# Side-chain swaps in a minibinder for a DUF427 protein

The target is a DUF427 domain-containing protein from leotiomyceta.

Target sequence: MPHVTATFNGKVIAEAEKWEYVEGNIYFPPDSVDQSVLSKSRLTTSCPWKGMASYYNINVDGKEAQDAAWYYPEPLTDKAAPIKDHVAFCR

Starting binder: GPNEVDLDGYTPVSAFRQRARSQAELDEGEDRREFDRAIRDFRDGLIDLDELLEIAIRLMERAVDRVGEEFYEQFLDYLRYFRRQYRAYLRQ

A model of the two together, with the target as the first chain:
Amino acid sequence: MPHVTATFNGKVIAEAEKWEYVEGNIYFPPDSVDQSVLSKSRLTTSCPWKGMASYYNINVDGKEAQDAAWYYPEPLTDKAAPIKDHVAFCR
Amino acid sequence: GPNEVDLDGYTPVSAFRQRARSQAELDEGEDRREFDRAIRDFRDGLIDLDELLEIAIRLMERAVDRVGEEFYEQFLDYLRYFRRQYRAYLRQ
């Protein structure tokens, strides 16, 4: 599989050799994401087939991107099961 | 490239574009093109925030039979949230 990365403010914040692709977004396995730059946001949104998304804020060296990442802790359908806990970043 | 996500250009408008397209299931067709045009017009200053949100509401109204009433109501809640976040962003 192609190597995928996410970067913010000069830092690689996610990097994976295996990943999921849904609706034009790369979903990074949770163990491929630098959790130290993420903090939980209060925002949640709902999708009819993926379920409820929880959001992260990203902070790298004092620069913040609010609500710039999301994941689905409890996928609503079997079709969404492969992206459970995978993190997507806004493009 | 398509295998790289670079968030240095991220703004609350980026999140709004992604979220509205997903919640209204605007994956293909005229509604997707209309929404993408509205985002461009907003970024170019040709329409204001209220006009952008009205377009988004009309697009979601056209989608309500497909996505469901409860998701339409959640979308309206998200628009209120987005408006607050964008206004705060402008004051930074």

All structures and binding outcomes here are computed predictions, not measurements.

## Round 1: L7R and R19Q

The starting binder is the first incumbent, or best design so far. Its Leu7 packs against target Phe8, Ile13 and Phe89, and its Arg19 against target Tyr55. The swaps bring a large predicted loss and are dropped. The variant cannot be placed reliably, but a charge in that hydrophobic patch is a plausible cause.

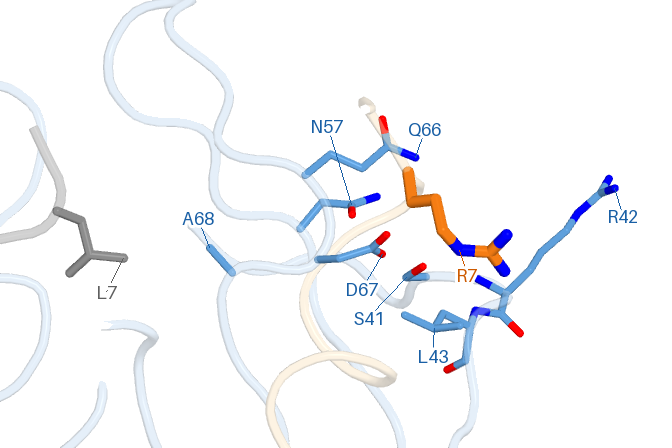
L7R overlaid on the earlier pose near target Gln66, Asp67 and Ala68, with the old side chain gray, the new orange and target residues blue. The close-ups each come from a single predicted structure, whose polar contacts are dashed; a bond that most other predictions lack is treated as absent in the text.

## Round 2: S14F and A15I

Binder Ser14 and Ala15, in the first helix, only graze target Cys90. A large predicted loss follows. Phe14 stays marginal while Ile15 packs against target Trp70 and Cys90, so the contacts do not explain the result.

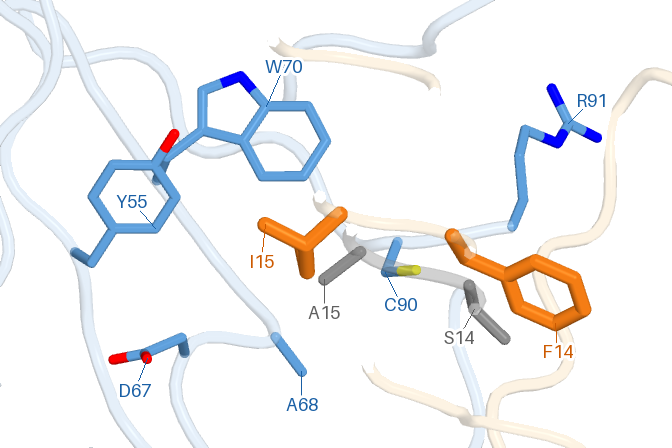
S14F and A15I near target Trp70 and Cys90.

## Round 3: R19H and Q23M

Binder Arg19 rests on target Tyr55, and Gln23 brushes target Thr45 and Ser46. The pair gives a predicted gain and becomes the incumbent. His19 hydrogen-bonds to the tyrosine and Met23 packs against the threonine; either closer fit could be responsible.

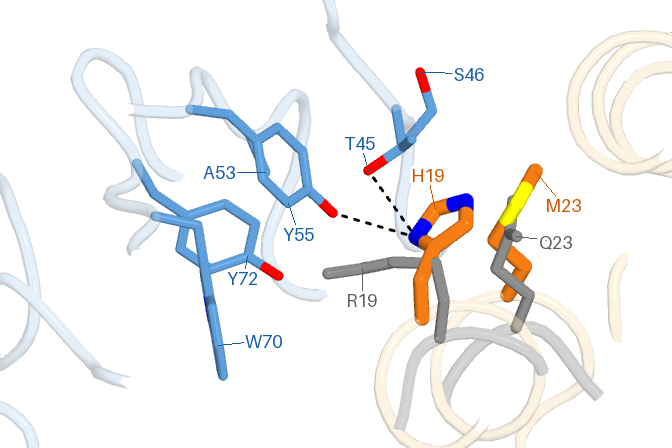
R19H and Q23M with target Thr45 and Tyr55.

## Round 4: V5Y and Q74N

Binder Val5 pairs its backbone with a target strand and packs against target Ala6, Phe89 and Arg91; Gln74 hydrogen-bonds to target Ser46. The result is a predicted loss. Tyr5 keeps the pairing but trades Phe89 for target Ile26, perhaps because its ring is too large. Asn74 bonds to the serine's backbone.

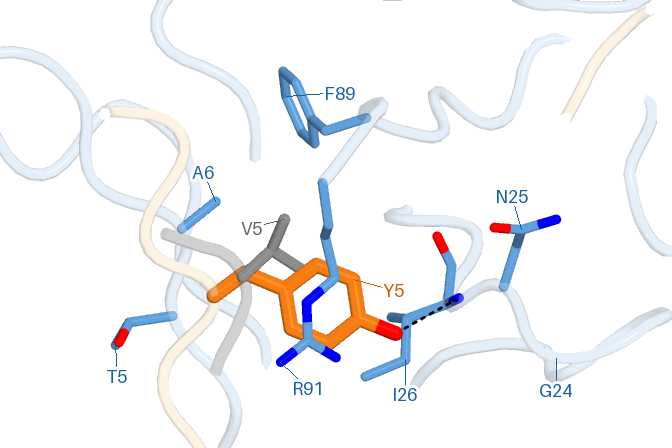
V5Y among target Ala6, Ile26, Phe89 and Arg91.

## Round 5: S22T and E25L

Binder Ser22 hydrogen-bonds to target Lys50, and Glu25 lies against target Pro48. The prediction is essentially unchanged, so the incumbent stays. Thr22 bonds to target Tyr55, which binder His19 releases, and packs on target Trp70, while Leu25 makes no lasting contact. These exchanges may cancel.

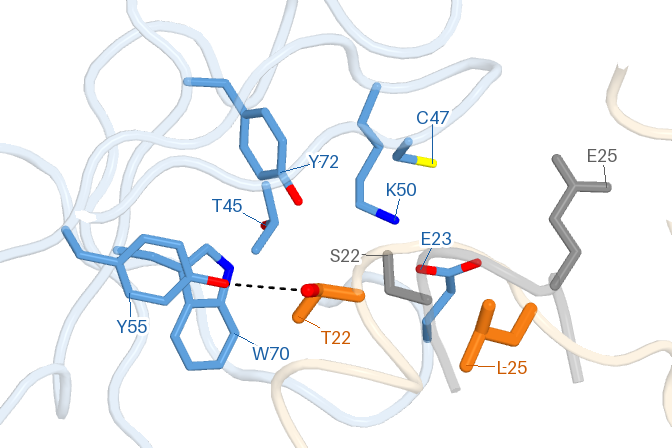
S22T and E25L with target Lys50, Tyr55 and Trp70.

## Round 6: V5I and Y81R

Binder Val5 touches target Ala6, Phe89 and Arg91. Tyr81, in the fourth helix, packs against target Leu43 and Asp67 and hydrogen-bonds to the latter. The predicted loss is large. Ile5 exchanges Phe89 for target Ile26 and Phe28, and Arg81 retains only Leu43. Despite its complementary charge, arginine apparently cannot replace the ring and hydroxyl.

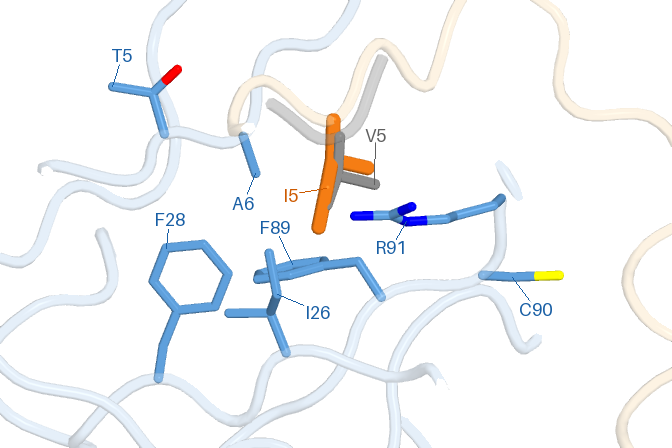
V5I among target Ile26, Phe28 and Phe89.

## Round 7: V5R and D6S

Beside the well-packed Val5, binder Asp6 only skims target Thr7. These swaps produce a predicted loss. Ser6 remains peripheral, while Arg5 leaves target Phe89 and sits close to target Arg91, where like charges probably repel.

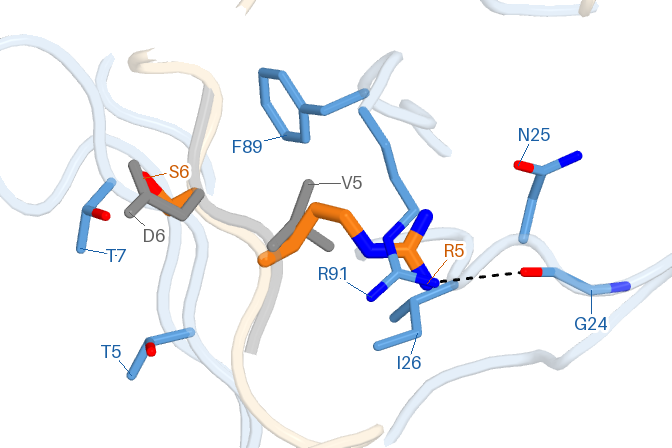
V5R and D6S near target Thr7, Phe89 and Arg91.

## Round 8: S22Y and Y81Q

Binder Ser22 bonds to target Lys50, and Tyr81 spans target Leu43 and Asp67. The variant suffers a large predicted loss. Tyr22 moves against target Glu23, and Gln81 scarcely reaches Leu43. Since other replacements at 22 can be tolerated, as threonine is, the missing Tyr81 is the stronger suspect.

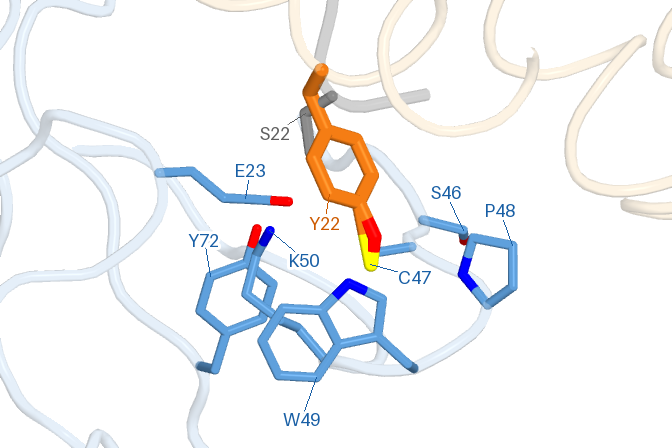
S22Y near target Glu23 and Lys50.

## Round 9: P2Y and V5A

Binder Pro2 makes a backbone hydrogen bond to target Arg91, which Val5 also touches. Changing both leads to a predicted loss. Tyr2 lacks that bond, and Ala5 keeps the strand pairing but packs only on target Ala6, suggesting that a methyl group is too small.

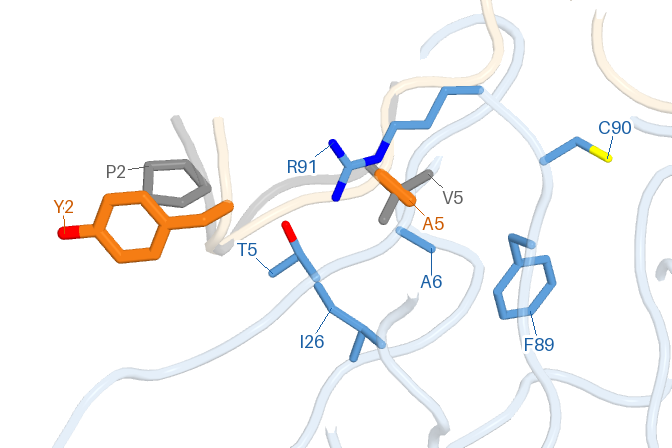
P2Y and V5A near target Ala6, Phe89 and Arg91.

## Round 10: F71L and Y78L

In the fourth helix, binder Phe71 covers target Ser46 and Pro48, and Tyr78 covers target Leu43 and Thr45. Two leucines yield a predicted loss. Leu71 keeps both partners but Leu78 hardly reaches Thr45, so lost packing at 78 is the likelier cause.

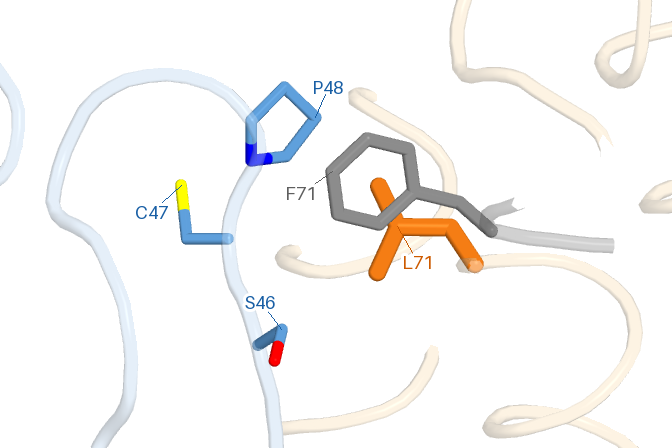
F71L beside target Ser46, Cys47 and Pro48.

## Round 11: S14Q and M23F

Binder Ser14 grazes target Cys90 and Arg91, and Met23 packs against target Thr45. The outcome is a predicted loss. Gln14 is equally marginal, whereas Phe23 has no stable partner; a flexible chain may reach the threonine better than a rigid ring.

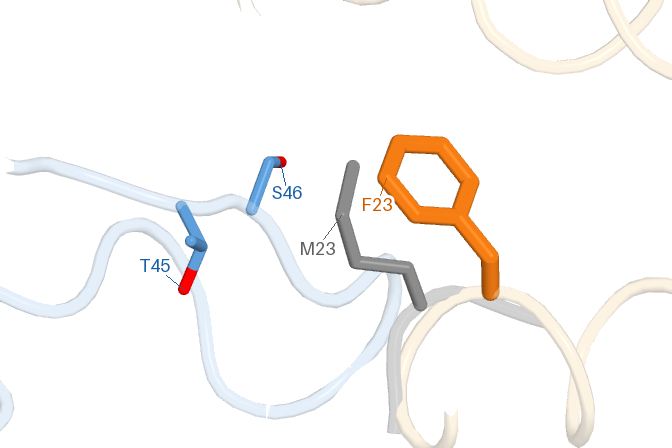
M23F near target Thr45 and Ser46.

## Round 12: N3D and Y81R

Binder Asn3 packs on target Val4 and shares a backbone hydrogen bond with target Thr5; Tyr81 holds target Leu43 and Asp67. A large loss is predicted. Asp3 keeps only the backbone bond, Arg81 lacks the aspartate contact, and binder Tyr10 and Gln85 lose contacts with target Gln66. Three large losses now share the removal of Tyr81, though none isolates it.

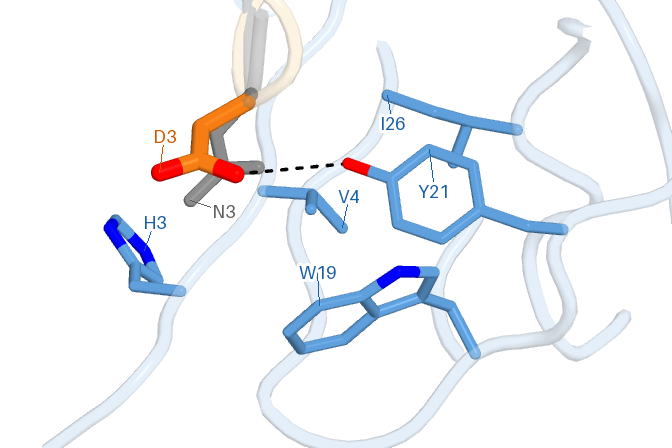
N3D near target His3 and Val4.

## Round 13: D6P and S22R

Binder Asp6 skims target Thr7, and Ser22 bonds to target Lys50. There is little predicted change, and the incumbent stands. Pro6 stays peripheral; Arg22, like threonine, engages target Tyr55 and Trp70, which may offset the lost bond. Binder Val5 shifts from target Phe89 to Phe28, so that contact alone seems dispensable.

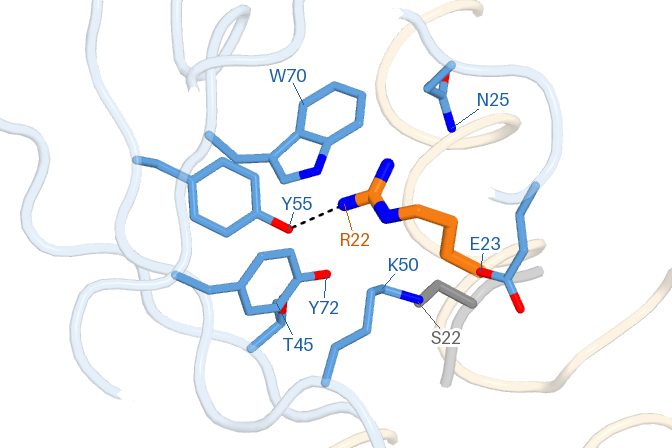
S22R with target Lys50, Tyr55 and Trp70.

## Round 14: L7V and Y78A

Binder Leu7 packs against target Phe8 and Phe89, and Tyr78 against target Leu43 and Thr45. Shrinking both causes a predicted loss. Val7 retains its partners while Ala78 loses its own, again suggesting that 78 needs a large side chain.

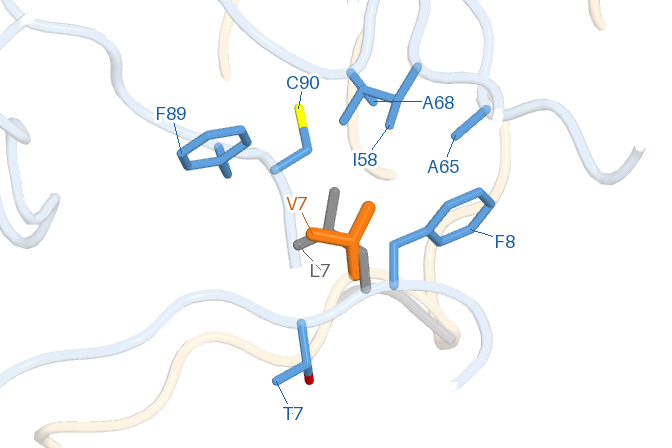
L7V beside target Phe8 and Phe89.

## Round 15: S14D and R17A

Binder Ser14 brushes target Cys90 and Arg91, while Arg17 has no consistent target contact. A predicted gain makes this variant the incumbent. Neither new residue adds a firm contact, although binder Tyr10 gains a hydrogen bond to the backbone of target Asp67. A more negative surface near Arg91 might help, but the contacts leave the cause open.

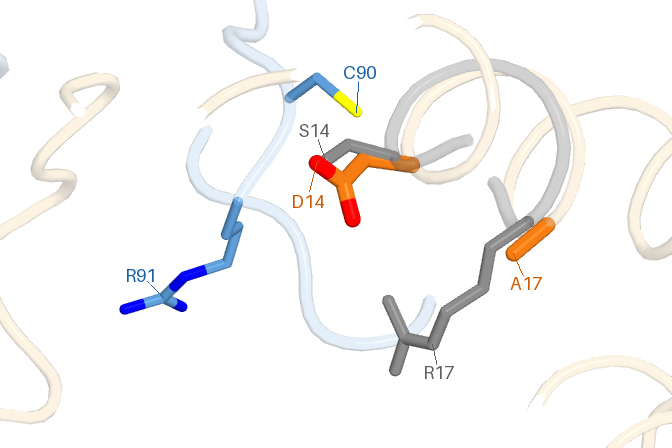
S14D and R17A near target Cys90 and Arg91.

## Round 16: L7F and Q85F

Binder Leu7 sits against target Phe8 and Phe89, and Gln85 hydrogen-bonds to target Gln66. The phenylalanines bring a large predicted loss. Phe7 additionally reaches target Ile13 and Ile58, but Phe85 cannot make the hydrogen bond, and binder Tyr10 loosens from target Gln66 and Asp67. Crowding may outweigh the extra packing.

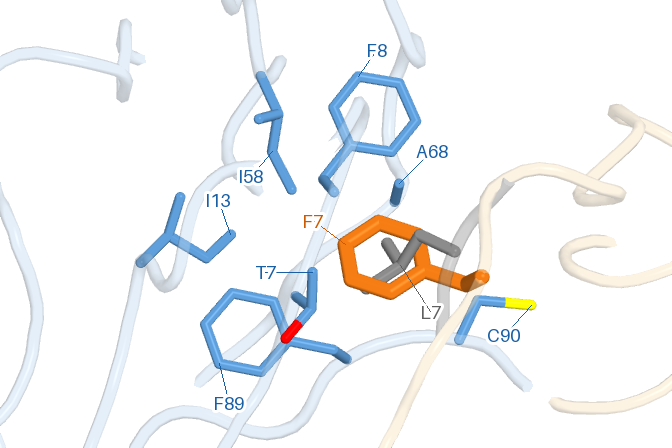
L7F among target Phe8, Ile13, Ile58 and Phe89.

## Round 17: V67I and Q85D

Binder Val67, in the third helix, touches target Pro48, and Gln85 bonds to target Gln66. This round ends in a predicted loss. Both contacts survive, but Asp85 lies near target Asp67, making charge repulsion a likely cause.

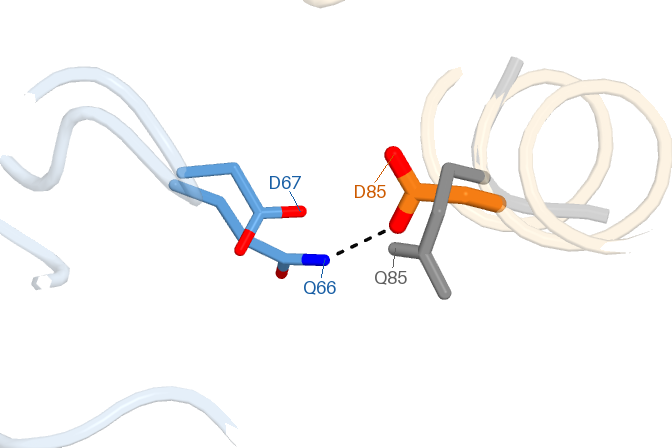
Q85D beside target Gln66 and Asp67.

## Round 18: L7H and E25D

Binder Leu7 packs on target Phe8 and Phe89, and Glu25 on target Pro48. The pair incurs a large predicted loss. His7 leaves Phe89 and bonds to the backbone of target Cys90; Asp25 keeps the proline but approaches target Glu23. A polar ring in a hydrophobic patch and adjacent negative charges could both contribute.

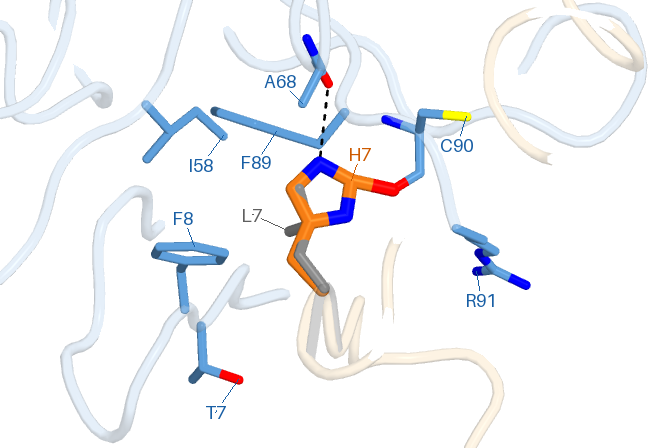
L7H among target Phe8, Phe89 and Cys90.

## Round 19: Y10F and A63I

Binder Tyr10 packs against target Ala65, Gln66, Ala68 and Cys90 and hydrogen-bonds to the backbone of target Gln66 and Asp67. Binder Ala63 makes no steady target contact. The swaps deliver a predicted gain and are kept. Phe10 preserves the packing without the bonds, suggesting that the ring matters more than the hydroxyl. Ile63 stays off the target, though it could act through the binder's fold.

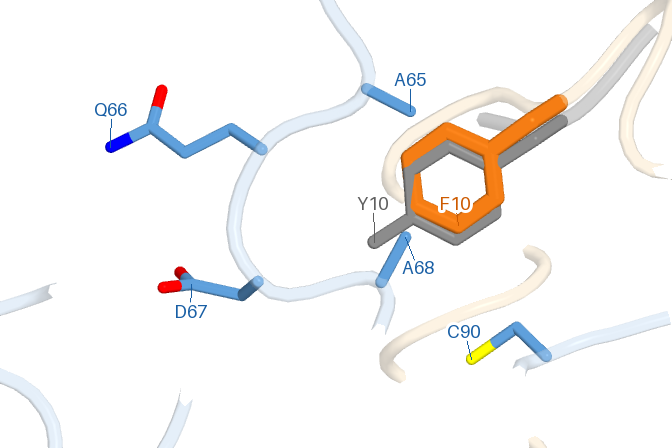
Y10F among target Ala65, Gln66, Ala68 and Cys90.

## What the predictions favor

The best design carries Y10F, S14D, R17A, R19H, Q23M and A63I. It represents a large predicted gain over the start, with a confidently modelled interface.

Final binder: GPNEVDLDGFTPVDAFAQHARSMAELDEGEDRREFDRAIRDFRDGLIDLDELLEIAIRLMERIVDRVGEEFYEQFLDYLRYFRRQYRAYLRQ

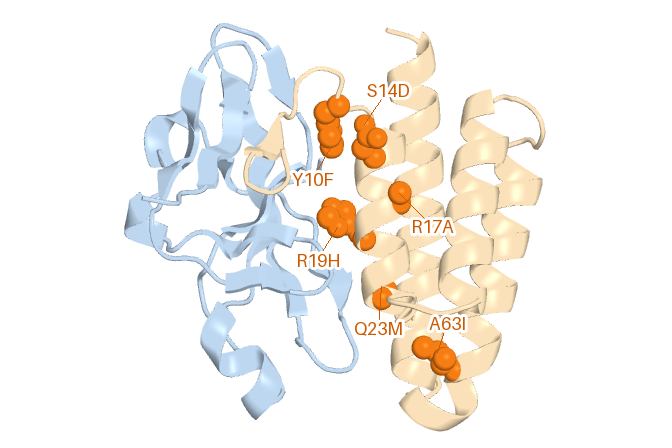
The final complex, with the target pale blue, the binder pale orange and changed side chains as orange spheres.

Because every round combines two swaps, preferences at single positions are inferences. The predictions favor backbone pairing of binder residues 3, 5 and 7 with target Thr5 and Thr7, with valine at 5 and leucine at 7 facing the hydrophobic patch around target Phe8 and Phe89. An aromatic ring at binder position 10 suits target Ala68 and Cys90. In the first helix, His19 offers target Tyr55 a hydrogen bond and flexible Met23 reaches target Thr45, while position 22 accepts serine, threonine or arginine.

In the fourth helix, the predictions favor large aromatics along target Leu43 to Pro48: Phe71, Tyr78 and especially Tyr81, which also bonds to target Asp67. Neutral, polar Gln85 suits target Gln66. They disfavor rings or charges at binder positions 5 and 7, smaller residues at 78, replacement of Tyr81, and new like charges beside target Arg91, Asp67 or Glu23.